The target is a nuclear transport factor 2 family protein from Streptomyces inhibens. Its site spans helices, strands and loops, and the binder is a nanobody (VHH).

Target sequence: MAVDIDQFVDRYIAVWNEPDPVARRRRIAEVWAADAVELTPEARYQGLEALEERVTSAHNQLVRDGGHLFRSAGDATAHHGAVSFTTHMIPAAGGAIAWTGRTFATLDEDRRIRYEYQFTVDLTKAPA

Starting nanobody: QVQLVESGGGLVQAGGSLRLSCAASRRAFGVLNVAWFRQAPGKEREFVAKIDFLGSSTTYGDSVKGRFTISRDNAEYLVYLQMDSLKPEDTAVYYCAADSVLDVRRPGEEYNYWGQGTQVTVSS

In silico complex, binder last:
């Protein structure tokens, strides 16, 4: 475990908040492995092209147009090459949390995400 | 998984009003686009109205435009369908449906989440 887990989560979150499409693509390649798979309750995204499409669609609707930002909950943990952390979506102008997600991911040798499971969790609860 | 539960259906006389509610899972509500559909016996499912996750864009089917209003209450995690000037032709089971803006929507995939439906019967 040589990963600064808080810095890793900051880089992950920064992808979703990045307004420049060229920088966003670069950040995606720094966070996910080239053959990464992300699983949501609704879909499976494999490879950097699919991930870019997912991140871009979510960013444009939720951040750029929707006036939100993603923030770390500060609860990241890691062991055996796996990381777990919570993300909040909040109005950029302030206010109540609009969405909360929990991420579990496995990392490759270069500390990029190989497999990621993303869950939507209760806004009023934080895991112990 | 997102759960959607409709309520507010019932029997009403022509010319009357009803308000349907769609309760969505609190954990997902802020990222949901929500729509209402209806289906009468022997007919295909018909689009009624939709509202985006911000509440800033609404769209109505031609048969209900001017009579129905869709709205959302983000504090209560509810989407409403206010139905005024009801006609016997509005008799149907009304369904709430949703999709998450977190996922890329593919052509041919309309909505991933559906409620159980609530019956609206308009008597002449």
């Amino acid at each position: 475990m040589a990963v600064d887990i808080d810095q890793f989560v900051d880089r992950y979150i920064a992808v979703w908040n990045e307004p420049d499409p060229v920088a966003r693509r670069r950040r995606i390649a720094e966070v996910w492995a080239a053959d990464a798979v992300e699983l949501t309750p609704e879909a499976r995204y494999q490879g950097l092209e699919a991930l870019e499409e997912r991140v871009t669609s979510a960013h444009n609707q939720l951040v750029r147009d929707g006036g939100h930002l993603f923030r770390s909950a500060g609860d990241a943990t890691a062991h055996h090459g796996a990381v777990s952390f919570t993300t909040h979506m909040i109005p950029a102008a302030g206010g109540a949390i609009a969405w909360t997600g929990r991420t579990f991911a496995t990392l490759d040798e270069d500390r990029r995400i190989r497999y990621e499971y993303q869950f939507t969790v209760d806004l009023t609860k934080a895991p112990a | 998984q997102v759960q959607l539960v409709e309520s507010g259906g019932g029997l009403v006389q022509a010319g009357g009003s009803l308000r349907l509610s769609c309760a969505a899972s609190r954990r997902a509500f802020g990222v949901l686009n929500v729509a209402w559909f209806r289906q009468a016996p022997g007919k295909e499912r018909e689009f009624v109205a939709k509202i985006d996750f911000l509440g800033s864009s609404t769209t109505y089917g031609d048969s209900v435009k001017g009579r129905f209003t869709i709205s959302r209450d983000n504090a209560e995690y509810l989407v409403y369908l206010q139905m005024d000037s009801l006609k016997p032709e509005d008799t149907a089971v009304y369904y709430c449906a949703a999709d998450s803006v977190l996922d890329v929507r593919r052509p041919g995939e309309e909505y991933n989440y559906w409620g159980q439906g609530t019956q609206v019967t308009v008597s002449s």

Outcomes here describe predicted interface quality, and neither they nor the structures have been tested by experiment. Numbering is sequential along each chain, without an antibody scheme. Mutated residues always belong to the binder, and the partners they contact to the target. Each trial is compared with the parent, the best design so far.

Problem. In CDR2, Phe53 rests against target Gln61 and Leu62. What does Phe53Val do?

Solution. It comes out ahead in the prediction and becomes the parent. Val53 keeps only the Leu62 contact, while binder Arg27 gains a salt bridge to Asp122. The smaller side chain may let the loops settle differently.

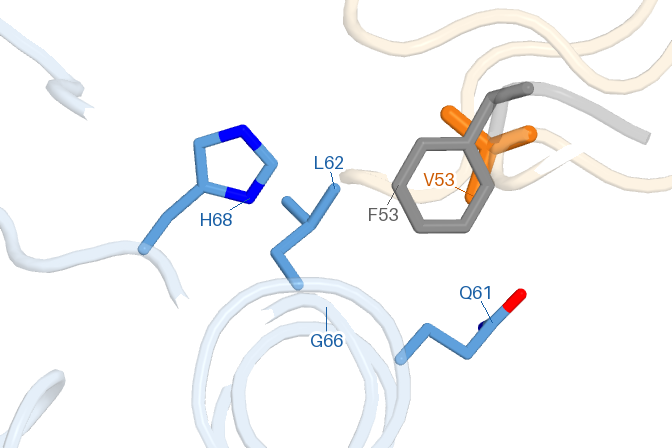
Phe53Val, with the old side chain in gray, the new in orange, and target Gln61, Leu62, Gly66 and His68 in blue. The close-ups each come from a single predicted structure, whose polar contacts are dashed; the text goes by what most predictions agree on, which may be fewer bonds.

Problem. Val31 in CDR1 touches Leu62, Met89 and Trp99, and Leu54 in CDR2 touches Asp65 and Gly66. Val104 in CDR3 lies against Tyr45, Glu53 and Arg54, with a backbone hydrogen bond to Tyr45. How does Val31Ser/Leu54Tyr/Val104Pro fare?

Solution. It falls far behind in the prediction, with no reliable pose. Serine may weaken hydrophobic packing, and proline, lacking an amide hydrogen, may disturb backbone bonding, but the effects cannot be separated.

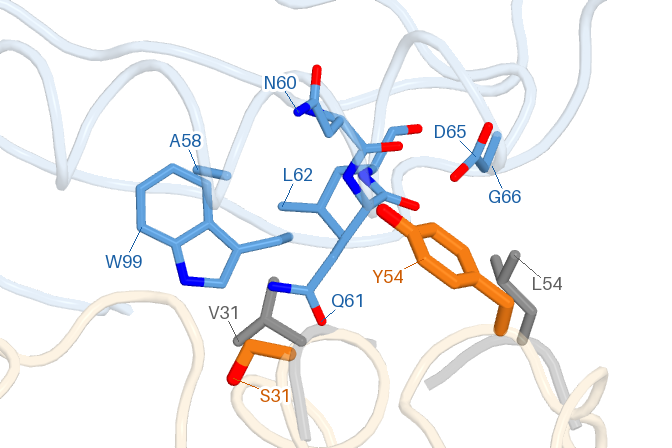
Leu54Tyr and Val31Ser laid onto the parent's pose, with target Leu62, Asp65, Gly66 and Trp99.

Problem. Asn33 in CDR1 grazes Gln61. In CDR3, Asp99 sits near the like-charged Glu42, while Leu102 contacts Leu62 and Trp99 and makes a backbone hydrogen bond to Arg54. What follows from Asn33Asp/Asp99Trp/Leu102Tyr?

Solution. These mutations are expected to reduce affinity greatly. The binder cannot be placed with confidence, perhaps because CDR3 struggles to accommodate both new aromatic groups.

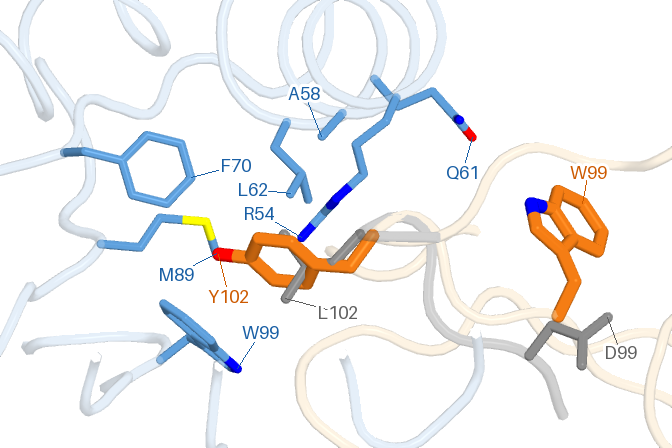
Leu102Tyr and Asp99Trp with target Arg54, Leu62, Phe70 and Trp99.

Problem. Asp99Ile/Leu102Gly replaces the same acid near Glu42 and the same leucine on Leu62 and Trp99. How does it compare?

Solution. It comes out far behind in the prediction, without a dependable pose. Glycine removes a hydrophobic side chain and loosens the backbone, a plausible cost, though Ile99 may contribute.

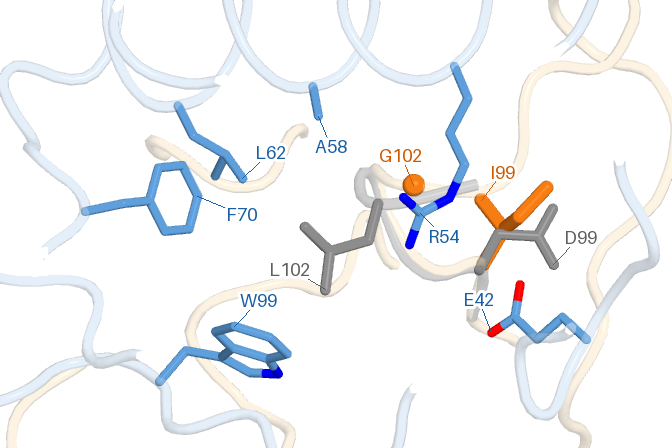
Leu102Gly and Asp99Ile laid onto the parent's pose, with target Glu42, Leu62 and Trp99.

Problem. Asp103 in CDR3 hydrogen bonds to Thr40 and Tyr45 and lies against the negatively charged Glu42. What is the effect of Asp103Ile?

Solution. The mutation is expected to reduce affinity. Ile103 touches only Glu42, and both hydrogen bonds vanish. Binder Ser100 and Asn112 also lose their bonds to Glu42, and Leu102 leaves Leu62. The aspartate's bonds probably position the loop, outweighing any repulsion.

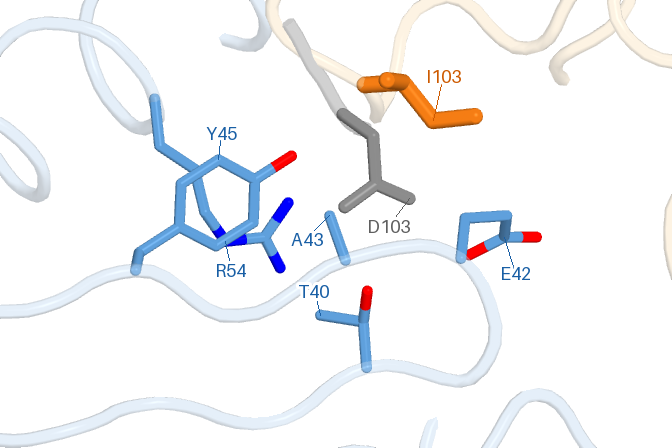
Asp103Ile with target Thr40, Glu42, Tyr45 and Arg54.

Problem. Val101 in CDR3 leans on Gln61 and Leu62, and Asp99 neighbours Glu42. Where does Asp99Tyr/Val101His land?

Solution. Far behind the parent in the prediction. No trustworthy pose emerges, so contacts cannot show which of the larger side chains is responsible.

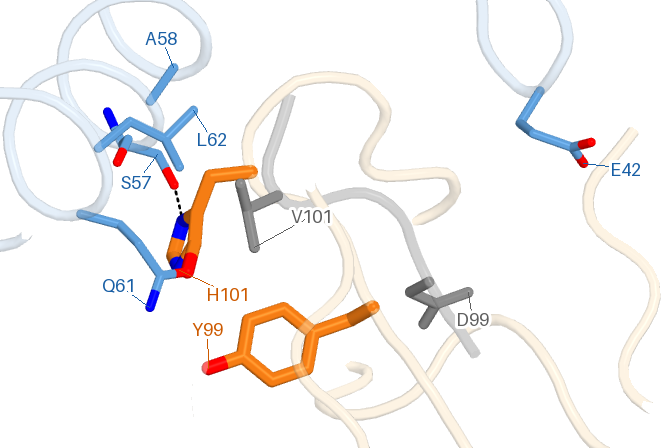
Val101His and Asp99Tyr with target Glu42, Gln61 and Leu62.

Problem. Leu54 meets the target at Asp65 and Gly66, and Leu102 at Leu62 and Trp99. What happens with Leu54Phe/Leu102Thr?

Solution. Affinity is expected to be sharply reduced, and the binder's placement becomes uncertain. Short, polar threonine may cover the hydrophobic patch poorly, although Phe54 could also matter.

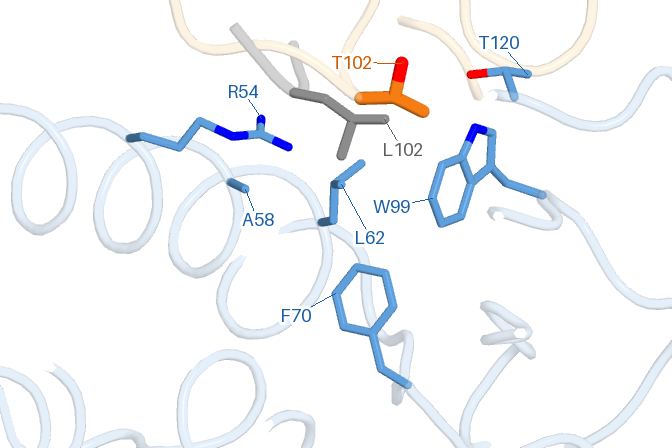
Leu102Thr with target Arg54, Leu62, Phe70 and Trp99.

Problem. Asn33Gln/Asp103Glu adds one methylene each to the amide near Gln61 and the acid bonded to Thr40 and Tyr45. How does the prediction respond?

Solution. The variant comes out far behind. Glu103 keeps both hydrogen bonds, but Gln33 has no stable partner, and binder Arg27 and Ser100 lose their links to Asp122 and Glu42, respectively. Extra length at either position may displace the loops.

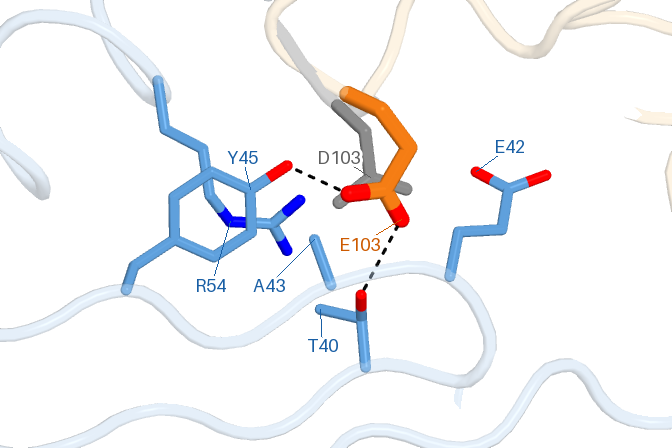
Asp103Glu with target Thr40, Glu42 and Tyr45.

Problem. Gly30 in CDR1 brushes Leu62, Met89 and Ala98, while Asp99 lies close to Glu42. What does Gly30Asp/Asp99Ser do?

Solution. It is expected to reduce affinity by a wide margin. Asp30 contacts Ala98, Ser99 makes no lasting contact, and binder Ser100 and Asn112 lose their hydrogen bonds to Glu42. A charge may be unwelcome beside the hydrophobic patch, or Asp99 may help shape CDR3.

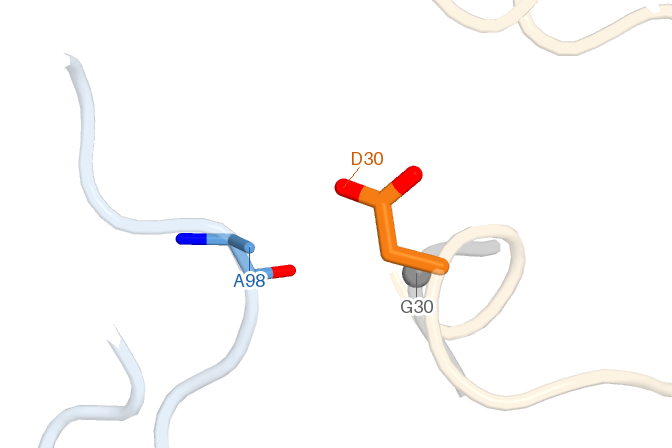
Gly30Asp with target Ala98.

Problem. Val31 sits on Leu62, Met89 and Trp99. In CDR3, Asn112 and the backbone of Ser100 both hydrogen bond to Glu42. How does Val31Tyr/Ser100His/Asn112His perform?

Solution. The prediction puts it far behind and yields no convincing pose. Three new rings may crowd the interface, but none can be singled out.

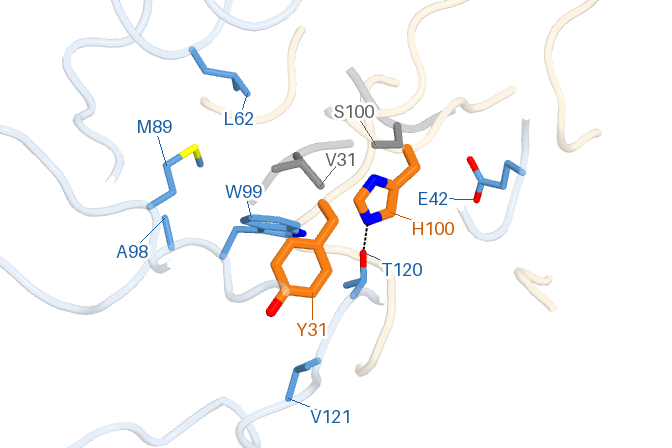
Val31Tyr and Ser100His with target Glu42, Leu62, Met89 and Trp99.

Problem. Tyr113 in CDR3 hydrogen bonds to Glu42, Asp99 lies near that acid, and Leu102 touches Leu62 and Trp99. What comes of Asp99Glu/Leu102Phe/Tyr113Lys?

Solution. It comes out behind in the prediction, despite several new contacts. Phe102 additionally reaches Trp16, Ala58 and Phe70, Lys113 forms a salt bridge with Glu42, and binder Asn33 and Val101 gain hydrogen bonds to Gln61 and Ser57, respectively. However, Glu99 has no steady partner, Asp103 loses Thr40, and Ser100 loses its bond to Glu42. Those polar interactions may be worth more than the additions.

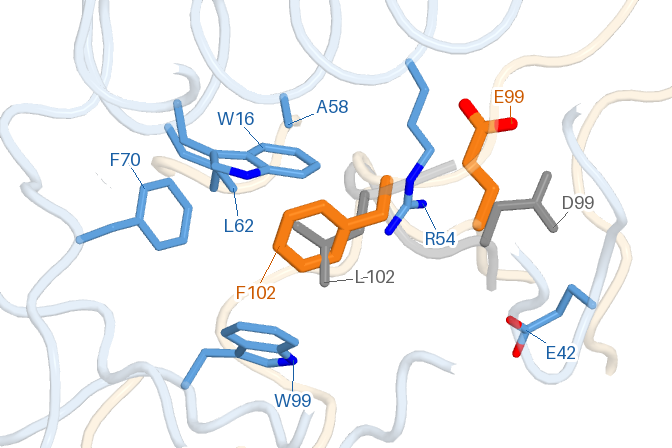
Leu102Phe and Asp99Glu with target Trp16, Glu42, Phe70 and Trp99.

Problem. Val104 lies against Tyr45, Glu53 and Arg54, its backbone bonded to Tyr45. What does Val104Ile change?

Solution. It comes out about level in the prediction, so the parent stays. Ile104 retains the backbone bond and contact with Glu53 and Arg54, but no longer packs against Tyr45. Another branched hydrophobic residue seems to serve equally well.

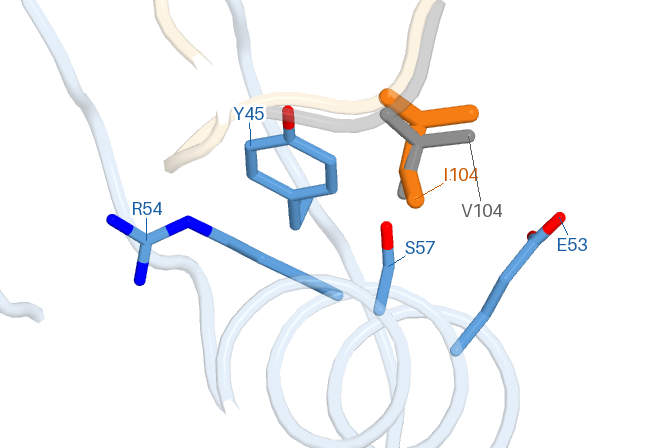
Val104Ile with target Tyr45, Glu53, Arg54 and Ser57.

Problem. Binder Val31, Val101 and Leu102 all touch Leu62, and between them Gln61, Met89 and Trp99. How does Val31Trp/Val101Ala/Leu102Arg fare?

Solution. A large reduction in affinity is expected, and no pose is credible. Adding bulk, trimming a contact and introducing charge together probably spoil the fit around Leu62.

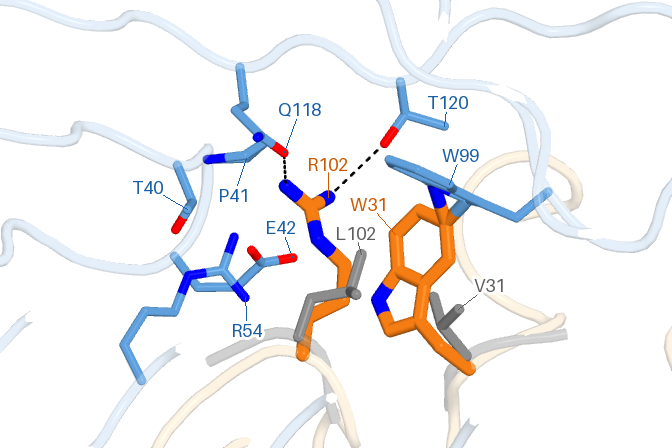
Leu102Arg and Val31Trp with target Glu42, Arg54, Trp99 and Thr120.

Problem. Arg27 in CDR1 lies along Thr120, Val121 and Asp122, bonding to the Thr120 backbone and forming a salt bridge with Asp122. Asn33 skims Gln61, and Asp52 in CDR2 has no regular partner. What does Arg27Glu/Asn33Asp/Asp52Asn do?

Solution. It is expected to enhance affinity, and all three mutations pass into the parent. Glu27 keeps the packing but loses both polar links and sits near the like charge of Asp122. Asp33 and Asn52 add no contacts, while binder Arg26 gains a hydrogen bond to Thr124. The contacts do not readily explain the gain, though the salt bridge is evidently dispensable.

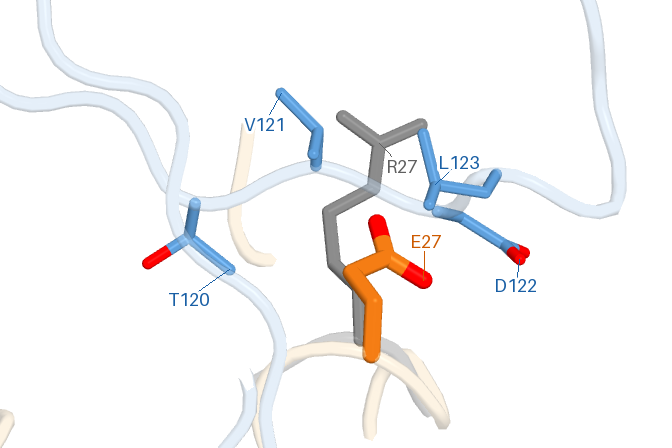
Arg27Glu with target Thr120, Val121, Asp122 and Leu123.

Problem. Gly30 only just reaches Leu62, Met89 and Ala98, while Asn112 touches and hydrogen bonds to Glu42. Where does Gly30Leu/Asn112Tyr land?

Solution. It comes out ahead in the prediction and becomes the parent. Leu30 rests on Ala98, and Tyr112 lies against Pro41 and Glu42, bonding to the Pro41 backbone. Binder Arg26 loses its bond to Thr124, and Val53 its packing on Leu62. Broader surface contact from either mutation may more than compensate.

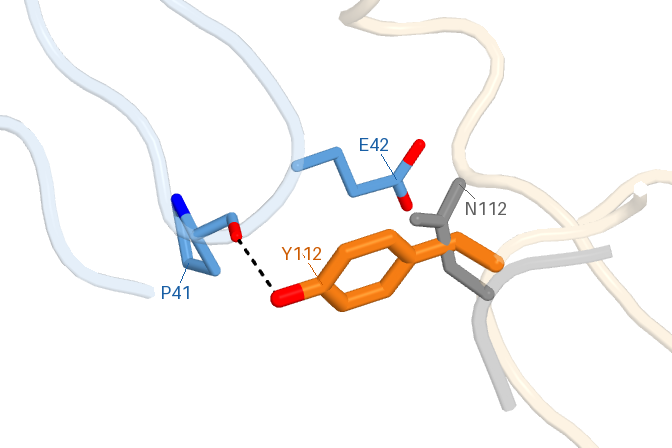
Asn112Tyr with target Pro41 and Glu42.

Problem. Leu30 now contacts Ala98, and Val53 grazes Gln61 and Leu62. What is the effect of Leu30Thr/Val53Thr?

Solution. The pair is expected to reduce affinity. Thr30 keeps Ala98 and adds a hydrogen bond to its backbone, but Thr53 has no persistent contact and binder Val31 loses Met89. Nonpolar side chains may suit the rim of this hydrophobic patch better.

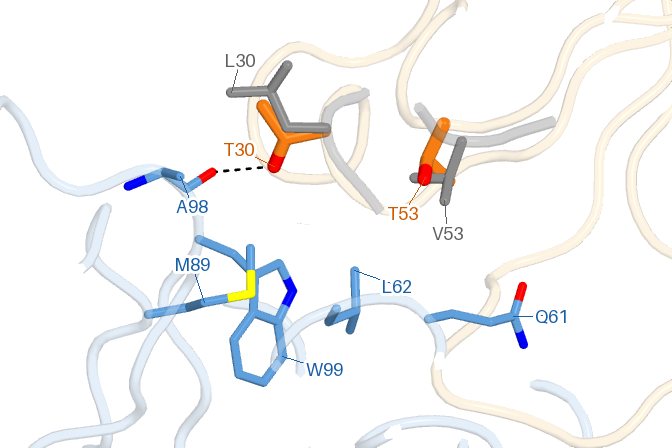
Leu30Thr and Val53Thr with target Gln61, Leu62, Met89 and Ala98.

Problem. Val104 meets Tyr45, Glu53 and Arg54, and Tyr112 meets Pro41 and Glu42. How does Val104Asn/Tyr112His compare?

Solution. It falls behind in the prediction. Asn104 keeps only the backbone bond to Tyr45, while His112 hydrogen bonds to Glu42 but gives up Pro41. Lost packing at either position is the likely cost.

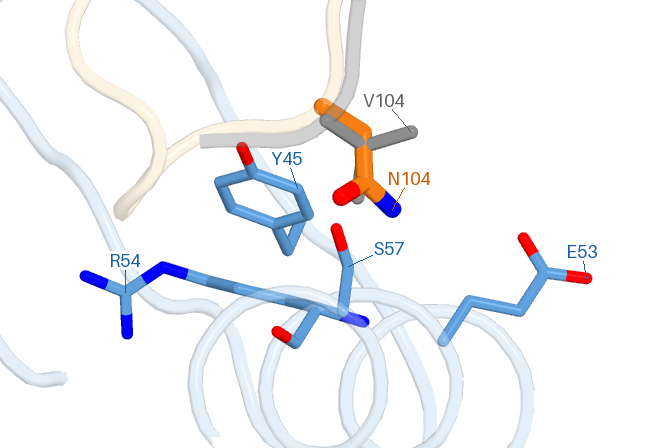
Val104Asn with target Tyr45, Glu53 and Arg54.

Problem. Asp33 brushes Gln61. Asp103 bonds to Thr40 and Tyr45 and, in this parent, forms a salt bridge with Arg54. What follows from Asp33Gln/Asp103Ile?

Solution. Affinity is expected to be greatly reduced. Gln33 remains marginal, Ile103 touches only Glu42, and binder Ser100 loses its bond to Glu42. Asp103Ile alone was already unfavourable, so the missing polar network probably contributes. Gln33 or the different parent may account for the larger drop.

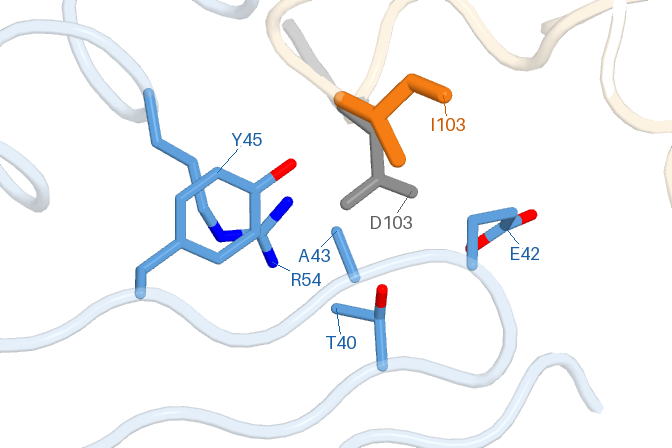
Asp103Ile with target Thr40, Glu42, Tyr45 and Arg54.

The best design overall carries Arg27Glu/Gly30Leu/Asn33Asp/Asp52Asn/Phe53Val/Asn112Tyr. It comes out far ahead of the start in the prediction, with a confidently modelled interface.

Final sequence: QVQLVESGGGLVQAGGSLRLSCAASREAFLVLDVAWFRQAPGKEREFVAKINVLGSSTTYGDSVKGRFTISRDNAEYLVYLQMDSLKPEDTAVYYCAADSVLDVRRPGEEYYYWGQGTQVTVSS

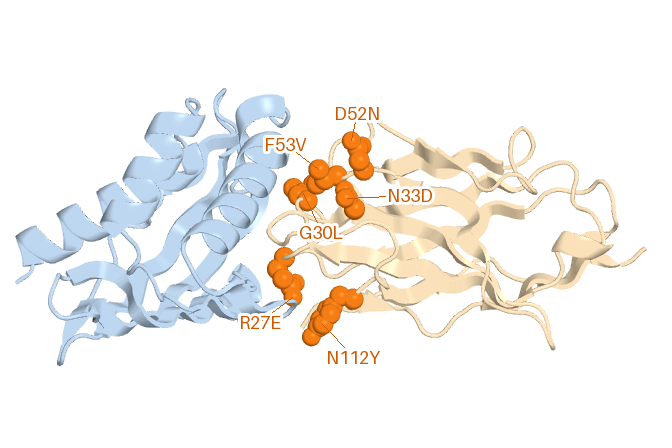
The final complex, with the target in pale blue, the binder in pale orange and side chains that differ from the start as orange spheres.

The predictions favor a binder that covers the target's patch around Leu62, Met89 and Trp99 with medium-sized aliphatic side chains, here Val31, Val101 and Leu102. Every variant altering them fell behind, though always with several mutations at once. Beside this patch, the predictions favor a short acid at binder position 103 for Thr40 and Tyr45, valine or isoleucine at 104, and preserved backbone bonds from 100, 102 and 104 to Glu42, Arg54 and Tyr45, respectively. At the edges, they prefer valine to phenylalanine at 53, and favor Leu30 together with Tyr112, reaching Ala98 and Pro41.

They disfavor changes that put polar, charged or bulky groups in the hydrophobic centre, or that add contacts at the expense of the CDR3 hydrogen bonds. Nor do they reward removing every like-charge pair: binder Glu27, Asp99 and Asp103 all remain near target acids, and no variant replacing Asp99 or Asp103 came out ahead.